# Antibody Fv designs against a Rhodospirillaceae transglycosylase SLT domain-containing protein

Target, the transglycosylase SLT domain-containing protein: MSIDEWVNFLNWLVYGGGALLAIGLWRKQGKKTGGVDVSDSQPFDSIKQQFQADQYAPYSAEATQLFATAAPYAKVSPAWSTQRQLHRLLEKESAGWVGIPNYTYGQGKAGQRHGSDISKPRNRARWVNVHAELKQGIIGAKSTATGLGQLLLGNTKIYYPEKELGIGDAFNEAVGFLSYIKDRYGSPAAALDFHDRQGWY

Starting Fv, numbered sequentially along each chain: VH: EVQLVESGGGLVQPGGSLRLSCAASGFDIEDNRMHWVRQAPGKGLEWVGWIRVSMGLTDYADSVKGRFTISADTSKNTAYLQMNSLRAEDTAVYYCARQNYVKMYWGQGTLVTVSS VL: DIQMTQSPSSLSASVGDRVTITCRASQDVKFMVAWYQQKPGKAPKLLIYSANYLDSGVPSRFSGSGSGTDFTLTISSLQPEDFATYYCQQDDDHPLTFGQGTKVEIK

Backbone model:
Amino acid sequence: MSIDEWVNFLNWLVYGGGALLAIGLWRKQGKKTGGVDVSDSQPFDSIKQQFQADQYAPYSAEATQLFATAAPYAKVSPAWSTQRQLHRLLEKESAGWVGIPNYTYGQGKAGQRHGSDISKPRNRARWVNVHAELKQGIIGAKSTATGLGQLLLGNTKIYYPEKELGIGDAFNEAVGFLSYIKDRYGSPAAALDFHDRQGWY
Amino acid sequence: EVQLVESGGGLVQPGGSLRLSCAASGFDIEDNRMHWVRQAPGKGLEWVGWIRVSMGLTDYADSVKGRFTISADTSKNTAYLQMNSLRAEDTAVYYCARQNYVKMYWGQGTLVTVSS
Amino acid sequence: DIQMTQSPSSLSASVGDRVTITCRASQDVKFMVAWYQQKPGKAPKLLIYSANYLDSGVPSRFSGSGSGTDFTLTISSLQPEDFATYYCQQDDDHPLTFGQGTKVEIK
Repeated sequence: MSIDEWVNFLNWLVYGGGALLAIGLWRKQGKKTGGVDVSDSQPFDSIKQQFQADQYAPYSAEATQLFATAAPYAKVSPAWSTQRQLHRLLEKESAGWVGIPNYTYGQGKAGQRHGSDISKPRNRARWVNVHAELKQGIIGAKSTATGLGQLLLGNTKIYYPEKELGIGDAFNEAVGFLSYIKDRYGSPAAALDFHDRQGWY
Repeated sequence: EVQLVESGGGLVQPGGSLRLSCAASGFDIEDNRMHWVRQAPGKGLEWVGWIRVSMGLTDYADSVKGRFTISADTSKNTAYLQMNSLRAEDTAVYYCARQNYVKMYWGQGTLVTVSS
Repeated sequence: DIQMTQSPSSLSASVGDRVTITCRASQDVKFMVAWYQQKPGKAPKLLIYSANYLDSGVPSRFSGSGSGTDFTLTISSLQPEDFATYYCQQDDDHPLTFGQGTKVEIK
């Protein structure tokens, strides 16, 4: 039995049949995206390579696909990926910028001294230095928040699959964001409701 | 009504082992973060670790990492703290606590004394 | 780790006094601070969660305020049953950390 025959059978089981021809066209894309792939042939590093963009804009197809792929790793339903409350939280925390440091990082105002002004390409390149400082425990600001969900350094060590080494990686950050929301609030709706009452999540 | 009852404390020699239990009622521990927090005599509160069974998450304070293990038996609605390689500085009252999102509620505690 | 520093370490006050206890976080913890009361030989009891919300059954003389790095617990009119040790605690970042405690003694 060929591997293609196994992939077709697994895809049929996942989607519940009825649209086998459409699933057949998806077979090659699904294997590349990992979204429907339950095979051992797509290791964690391969999944990370699928998510190389600097930004996953809130409400975009790209952000939805990132969250749908991350959901099983966070032990939440893939249905979370399309929830407007999740994308609203993404918008509030980072606007979908991977690895973005907190605007209050360091002693200065938003962005200019610490590279958080996303309108300046050189500032995005400086995030590597902020990531290195965070990984070393060097803290020169009121907050260690970073990434898609603005998780603090200690939280990255719990919720990122690769812990602090996942700082700056879109897939680690997406898994961590979903895991944090599940663990702390139970749902994106509950997290957004708390955030709106308190100004933060 | 929510209750947490710790048990299994006692006197143990340095290097020994002890298992504490936290029997929960009024909620399911599987989908709650369950903590252990300790308080040495006359001292403040020190977090020991937690478990979230439904998510496969655990964590431990550096002072106990590698020596203590938190587990749960959801069929008995009970969390456990397995303490190995005990030291005199592990002497404390050990509390279990349930965290329901932002609120944390505590059991009565059980005393562990590590002494020759 | 986020360090929580309470002030004062202890205080003495008379029944009816206004008592203020402060807690400073080493990093921004938003509103993710809780306050606990602990009487001798008893478990800690939740008073305030999310900086300023009273837990059910807590007397209205207790209040919490603050955000970011600076937090305050206030007892507006101290009662004899309020002698205890009070702890702040943050849960914004892992690991969860406590202040060192403030012992309140009634004259």

All structures and binding outcomes here are computational predictions, not measurements.

## 1. Heavy-chain R52T/V102I, light-chain F31Y/D93E

Heavy-chain Arg52 forms a salt bridge with target Asp183, and Val102 rests on Phe194. Light-chain Phe31 lies against target Gln198 and Trp200, while Asp93 hydrogen-bonds to the Gly154 and Asn155 backbone. This design comes out far behind the starting sequence in the prediction, and no reliable pose emerges. Losing the salt bridge is a plausible cause, but the mutations cannot be judged separately.

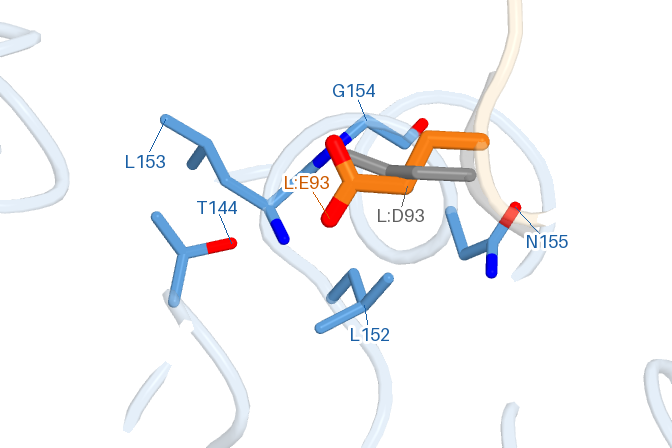
Light-chain D93E overlaid on the parent pose near target Leu152, Gly154 and Asn155, with the old side chain gray, the new orange and target residues blue. Each close-up shows one of several predicted models, with close polar atoms joined by dashes; the discussion ignores those that don't recur across predictions.

## 2. Light-chain M32L

Met32, in CDR-L1, sits against target Arg184 and Phe194. With leucine, the modelled interface deteriorates. The new side chain only grazes target Arg184 and Trp200, suggesting that branched leucine fits this space less well than flexible, unbranched methionine.

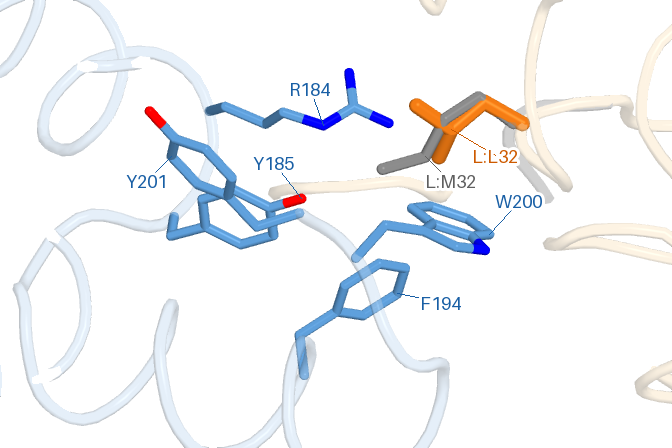
Light-chain M32L with target Arg184, Phe194 and Trp200.

## 3. Heavy-chain R52T/L57I/D59E/Y101F

In CDR-H2, Arg52 pairs with target Asp183, Leu57 contacts Tyr159 and Asp59 contacts Ile158. Tyr101, in CDR-H3, covers target Arg184, Tyr185 and Gly186. The prediction puts the combination far behind, with its placement uncertain. R52T is shared with design 1, which casts suspicion on the lost positive charge without isolating it.

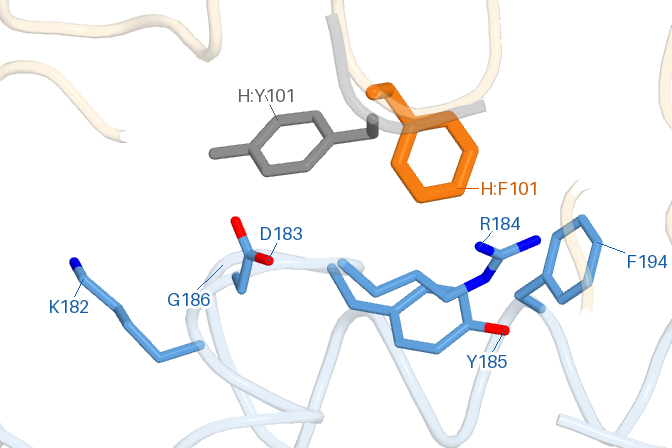
Heavy-chain Y101F overlaid on the parent pose near target Arg184, Tyr185 and Gly186.

## 4. Light-chain D91T

Asp91, in CDR-L3, engages target Arg184 through both a salt bridge and a backbone hydrogen bond. The modelled interface deteriorates sharply, leaving no dependable pose. Threonine is neutral and cannot replace the ion pair, so the carboxylate is probably an anchor.

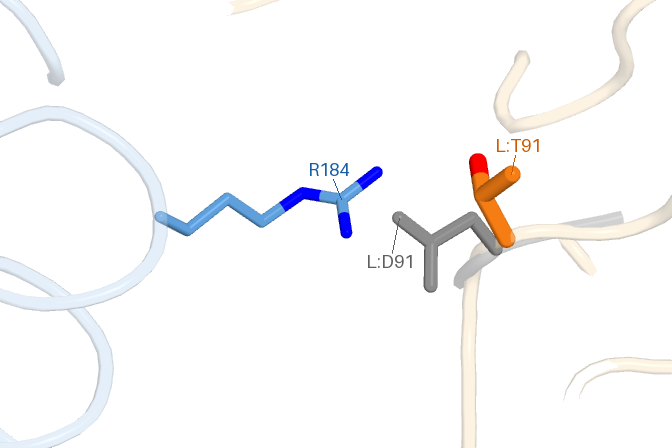
Light-chain D91T overlaid on the parent pose beside target Arg184.

## 5. Heavy-chain S54Y

Ser54, in CDR-H2, only brushes target Lys75. Tyrosine here comes out far behind in the prediction, and the Fv has no well-defined position. So faint an original contact does not explain the loss; the ring may be too bulky for a loop that lies close to the target.

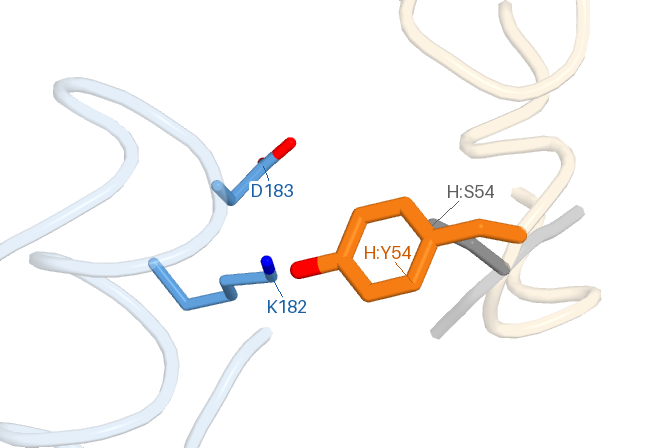
Heavy-chain S54Y overlaid on the parent pose near target Lys182 and Asp183.

## 6. Heavy-chain R33H

Arg33, in CDR-H1, hydrogen-bonds to target Tyr159 and forms a salt bridge with Asp183. The mutation brings a large deterioration in the modelled interface, and the pose becomes unreliable. Histidine is shorter and mostly uncharged at neutral pH, so it probably cannot serve both partners.

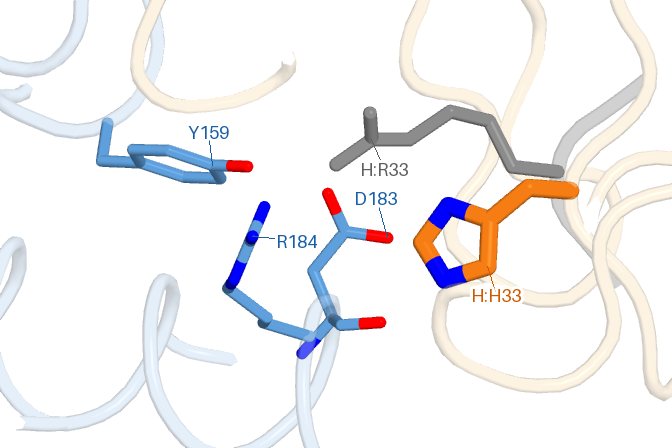
Heavy-chain R33H overlaid on the parent pose near target Tyr159 and Asp183.

## 7. Light-chain D92R

Asp92, in CDR-L3, lies against target Leu152 and makes a backbone hydrogen bond to Asn155. The modelled interface improves, and this design becomes the parent sequence.

Arg92 keeps both contacts. Elsewhere, light-chain Lys30 gains a salt bridge with target Glu93, light-chain Asp91 settles against Arg184 and heavy-chain Val102 reaches Tyr185, although light-chain Met32 leaves Phe194. Reversing the charge within a run of aspartates may ease local repulsion and let the loops seat better.

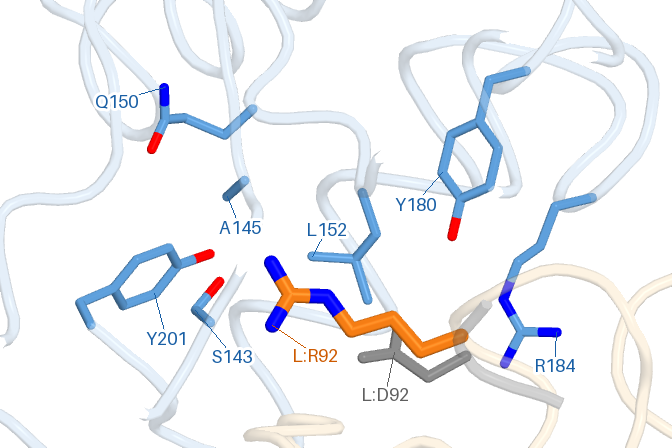
Light-chain D92R with target Gln150, Leu152 and Arg184.

## 8. Heavy-chain Y101I

Tyr101 spreads across target Arg184, Tyr185 and Gly186. Isoleucine leaves the prediction essentially level with the new parent sequence and is not retained. It touches only target Tyr185, which heavy-chain Val102 no longer reaches. The broad aromatic contact therefore appears dispensable.

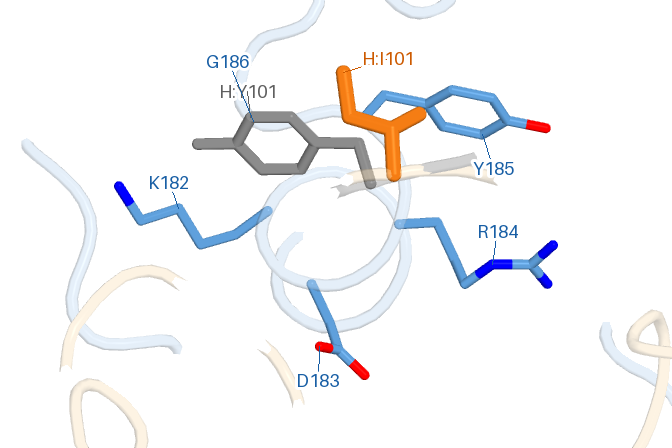
Heavy-chain Y101I with target Arg184, Tyr185 and Gly186.

## 9. Heavy-chain L57Y

Leu57 nestles against target Ile158 and Tyr159 in the parent sequence. The tyrosine variant falls far behind in the prediction. Its ring leaves that hydrophobic patch and merely skims target Tyr73. Light-chain Asp93 gains a hydrogen bond to target Asn155, but the salt bridge from light-chain Lys30 to target Glu93 disappears, along with some CDR-H3 packing. The patch seems to suit a smaller aliphatic side chain.

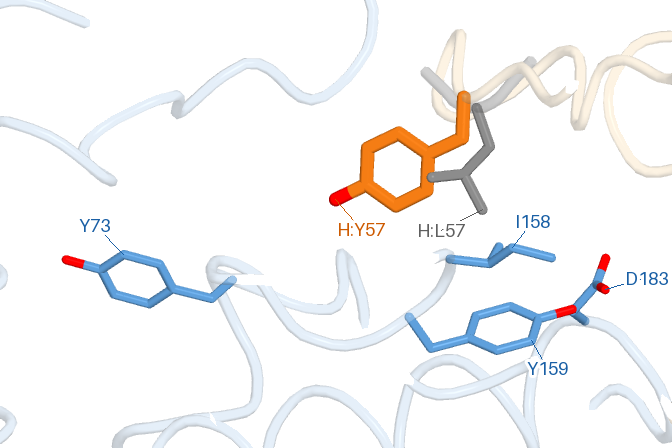
Heavy-chain L57Y with target Tyr73, Ile158 and Tyr159.

## 10. Light-chain D93K

Asp93 rests on target Leu152 and Gly154 and hydrogen-bonds to the backbone of Gly154 and Asn155. With lysine, the modelled interface deteriorates greatly and no trustworthy pose remains. A short carboxylate is well suited to accepting bonds from backbone amides at the start of a helix. Lysine cannot do this, which likely accounts for the result.

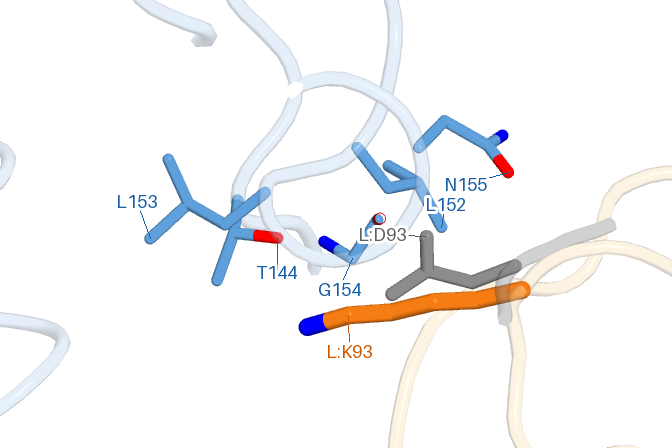
Light-chain D93K overlaid on the parent pose near target Gly154 and Asn155.

## 11. Heavy-chain Y101G, light-chain N52D/R92D/H94N

Heavy-chain Tyr101 covers target Arg184 to Gly186. In the light chain, Asn52 hydrogen-bonds to target Gln198, Arg92 contacts Leu152 and Asn155, and His94 bonds to Asn155 while touching Ile158 and Tyr159. Together, the mutations come out far behind in the prediction.

Gly101 scarcely reaches target Arg184, Asp52 has no persistent partner, and Asn94 loses only Tyr159. Asp92 keeps its local contacts, but the gains of design 7 vanish, including the salt bridge to target Glu93. The reversion probably contributes, perhaps compounded by the extra negative charge of Asp52. Light-chain Tyr53 picks up a bond to target Gln198, evidently without compensating.

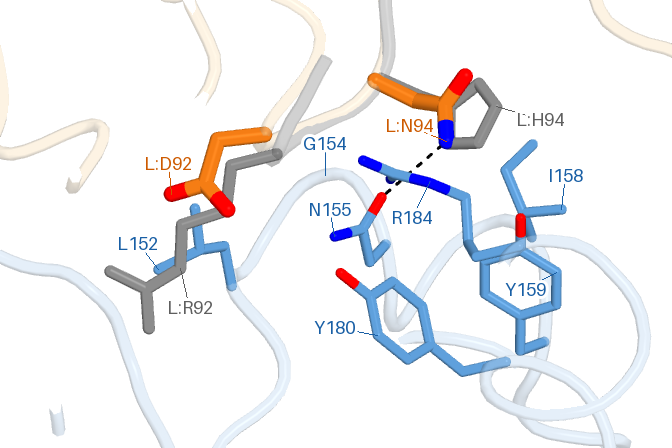
Light-chain R92D/H94N with target Leu152, Asn155, Ile158 and Tyr159.

## 12. Heavy-chain R33Y/G56M, light-chain D28Y/F31N

Heavy-chain Arg33 links target Tyr159 and Asp183, and Gly56 lightly touches Lys75. Light-chain Asp28 makes a backbone-to-backbone bond with target Lys142, while Phe31 meets Phe194, Gln198 and Trp200. The modelled interface deteriorates markedly, and the complex cannot be placed with confidence. Given design 6, losing Arg33 could suffice, though removing the Phe31 ring or adding bulk elsewhere may also matter.

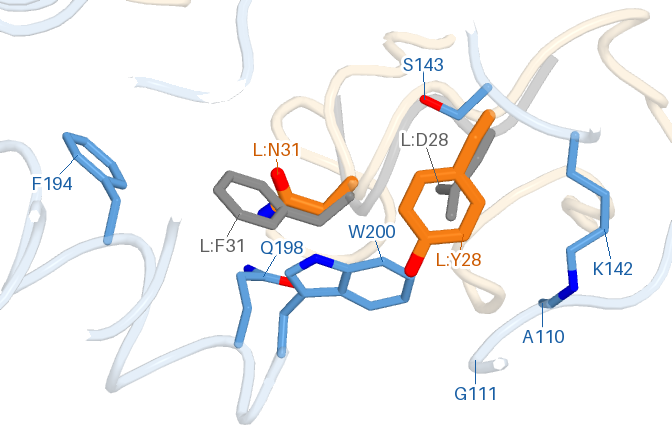
Light-chain D28Y/F31N overlaid on the parent pose near target Lys142, Phe194, Gln198 and Trp200.

## 13. Light-chain N52T

Asn52, in CDR-L2, hydrogen-bonds to target Gln198. The prediction is about unchanged, and the parent sequence stays. Thr52 makes no lasting target contact, and packing is lost between heavy-chain Val102 and target Tyr185 and between light-chain Asp91 and target Arg184. These contacts and the hydrogen bond seem to contribute little.

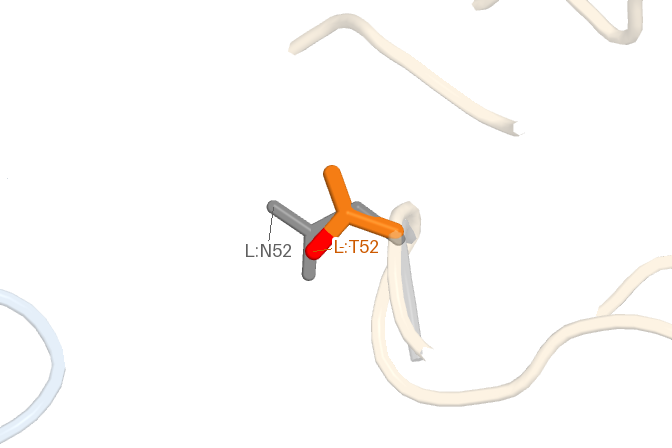
Light-chain N52T, with the parent Fv overlaid on the new pose and no target residue near enough to draw.

## 14. Light-chain Y49F

Framework residue Tyr49 makes only glancing contact with target Phe194. Removing its hydroxyl puts the design behind in the prediction. Phe49 has no consistent target contact, heavy-chain Arg52 loses a hydrogen bond to the target Asp183 backbone, and light-chain Asp91 no longer lies snugly against Arg184. The hydroxyl may support nearby loops, but the contacts offer no clear explanation.

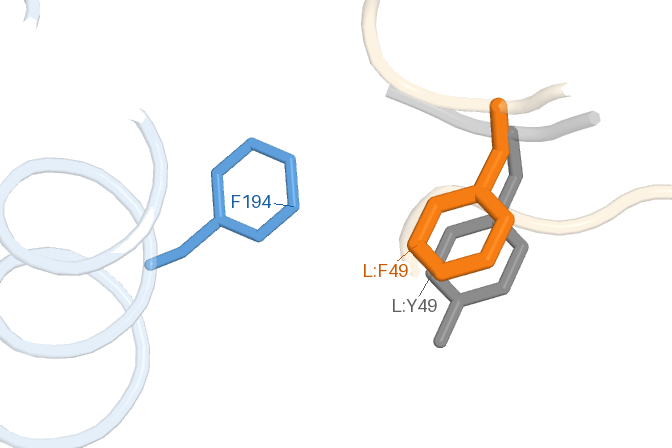
Light-chain Y49F beside target Phe194.

## 15. Light-chain D93H

Asp93 bonds to the backbone of target Gly154 and Asn155, next to Leu152. Histidine leaves the design far behind in the prediction, without a credible pose. Like lysine, it lacks the compact, negatively charged acceptor group that this backbone site appears to prefer.

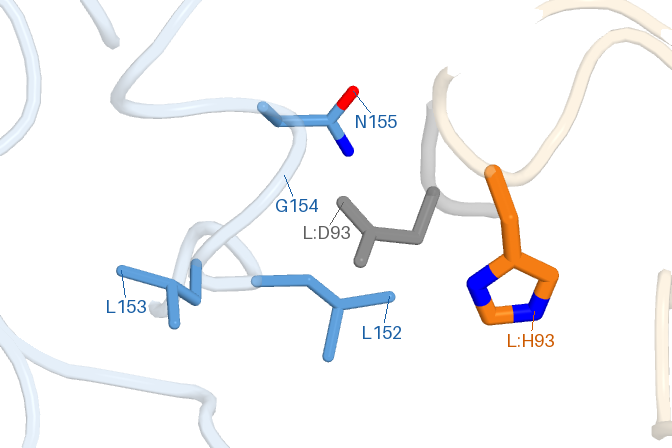
Light-chain D93H with target Leu152, Gly154 and Asn155.

## 16. Light-chain K30R

Lys30, in CDR-L1, forms a salt bridge with target Glu93 and leans on Trp200. Arginine comes out ahead in the prediction and joins D92R in the parent sequence. It keeps the salt bridge but gives up Trp200, while light-chain Arg92 gains a hydrogen bond to the target Gln150 backbone. The guanidinium group may pair with the glutamate in a geometry that also lets Arg92 settle.

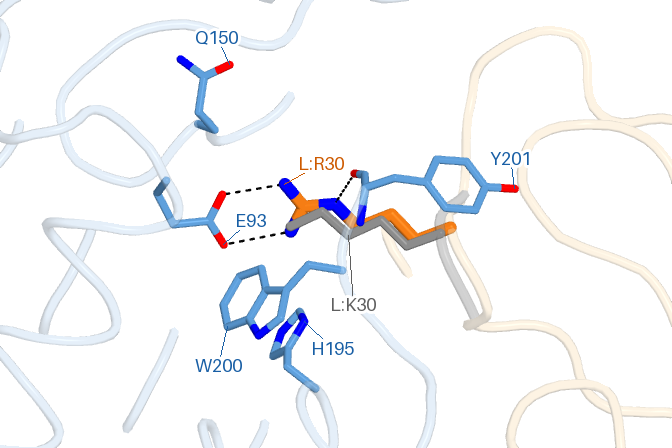
Light-chain K30R with target Glu93, Gln150 and Trp200.

## 17. Heavy-chain Y101G/V102L, light-chain F31Y/H94N

Heavy-chain Tyr101 covers target Arg184 to Gly186, and Val102 touches Phe194. Light-chain Phe31 contacts target Phe194 and Gln198, while His94 bonds to Asn155 and meets Ile158 and Tyr159. The modelled interface improves, and all these mutations are kept.

Leu102 stays on target Phe194, and Tyr31 now lies against Gln198 and Trp200. Asn94 retains Asn155 and Ile158 but not Tyr159, Gly101 hardly contacts Arg184, and heavy-chain Arg52 loses its bond to the Asp183 backbone. A better fit around the target's aromatic residues is plausible, though no single mutation can be credited. Y101G and H94N also occur in design 11, so their effect there either depends on context or is outweighed by the other mutations.

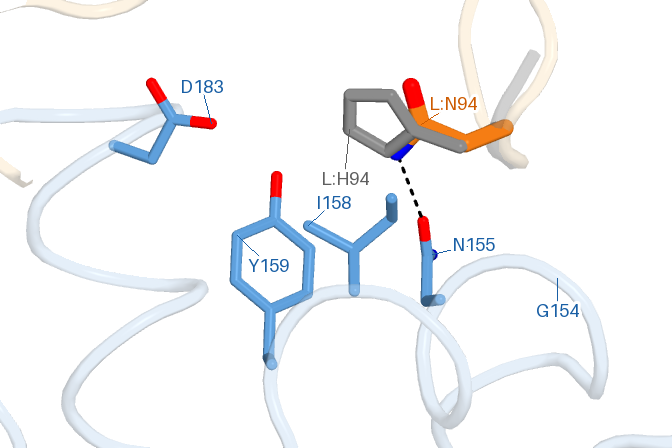
Light-chain H94N with target Asn155, Ile158 and Tyr159.

## What the predictions favor against this target

Design 17 is the best overall, carrying heavy-chain Y101G/V102L and light-chain K30R/F31Y/D92R/H94N. It comes out far ahead of the starting Fv in the prediction, with a confidently modelled interface.

Final sequence: VH: EVQLVESGGGLVQPGGSLRLSCAASGFDIEDNRMHWVRQAPGKGLEWVGWIRVSMGLTDYADSVKGRFTISADTSKNTAYLQMNSLRAEDTAVYYCARQNGLKMYWGQGTLVTVSS VL: DIQMTQSPSSLSASVGDRVTITCRASQDVRYMVAWYQQKPGKAPKLLIYSANYLDSGVPSRFSGSGSGTDFTLTISSLQPEDFATYYCQQDRDNPLTFGQGTKVEIK

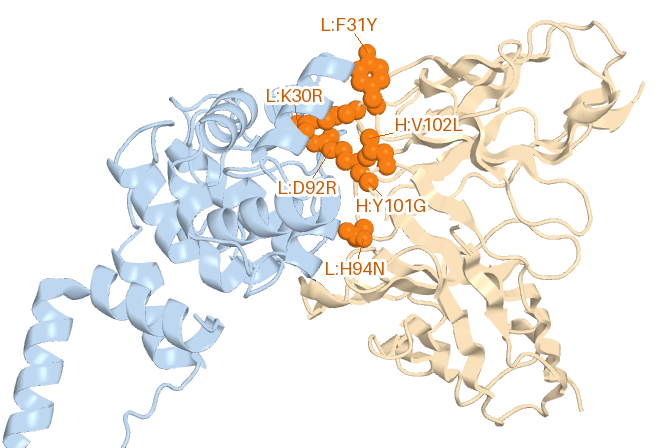
The final complex, with the target pale blue, the Fv pale orange and side chains that differ from the start as orange spheres.

The predictions favor complementary charges around target Asp183 and Arg184: heavy-chain Arg33 and, less directly tested, Arg52 for the former, and light-chain Asp91 for the latter. They also favor aspartate at light-chain 93 against the target Gly154 and Asn155 backbone, arginine at light-chain 30 facing target Glu93, and arginine at light-chain 92 beside target Gln150 and Leu152.

Around these anchors, the best model places heavy-chain Leu57 on target Ile158 and Tyr159, an aliphatic heavy-chain residue 102 on Phe194, an aromatic light-chain residue 31 against Gln198 and Trp200, and a polar light-chain residue 94 at Asn155. Heavy-chain 101 and light-chain 52 tolerate some change.

The predictions argue against removing the anchoring charges, placing tyrosine at heavy-chain 54 or 57, and the seemingly conservative light-chain mutations M32L and Y49F.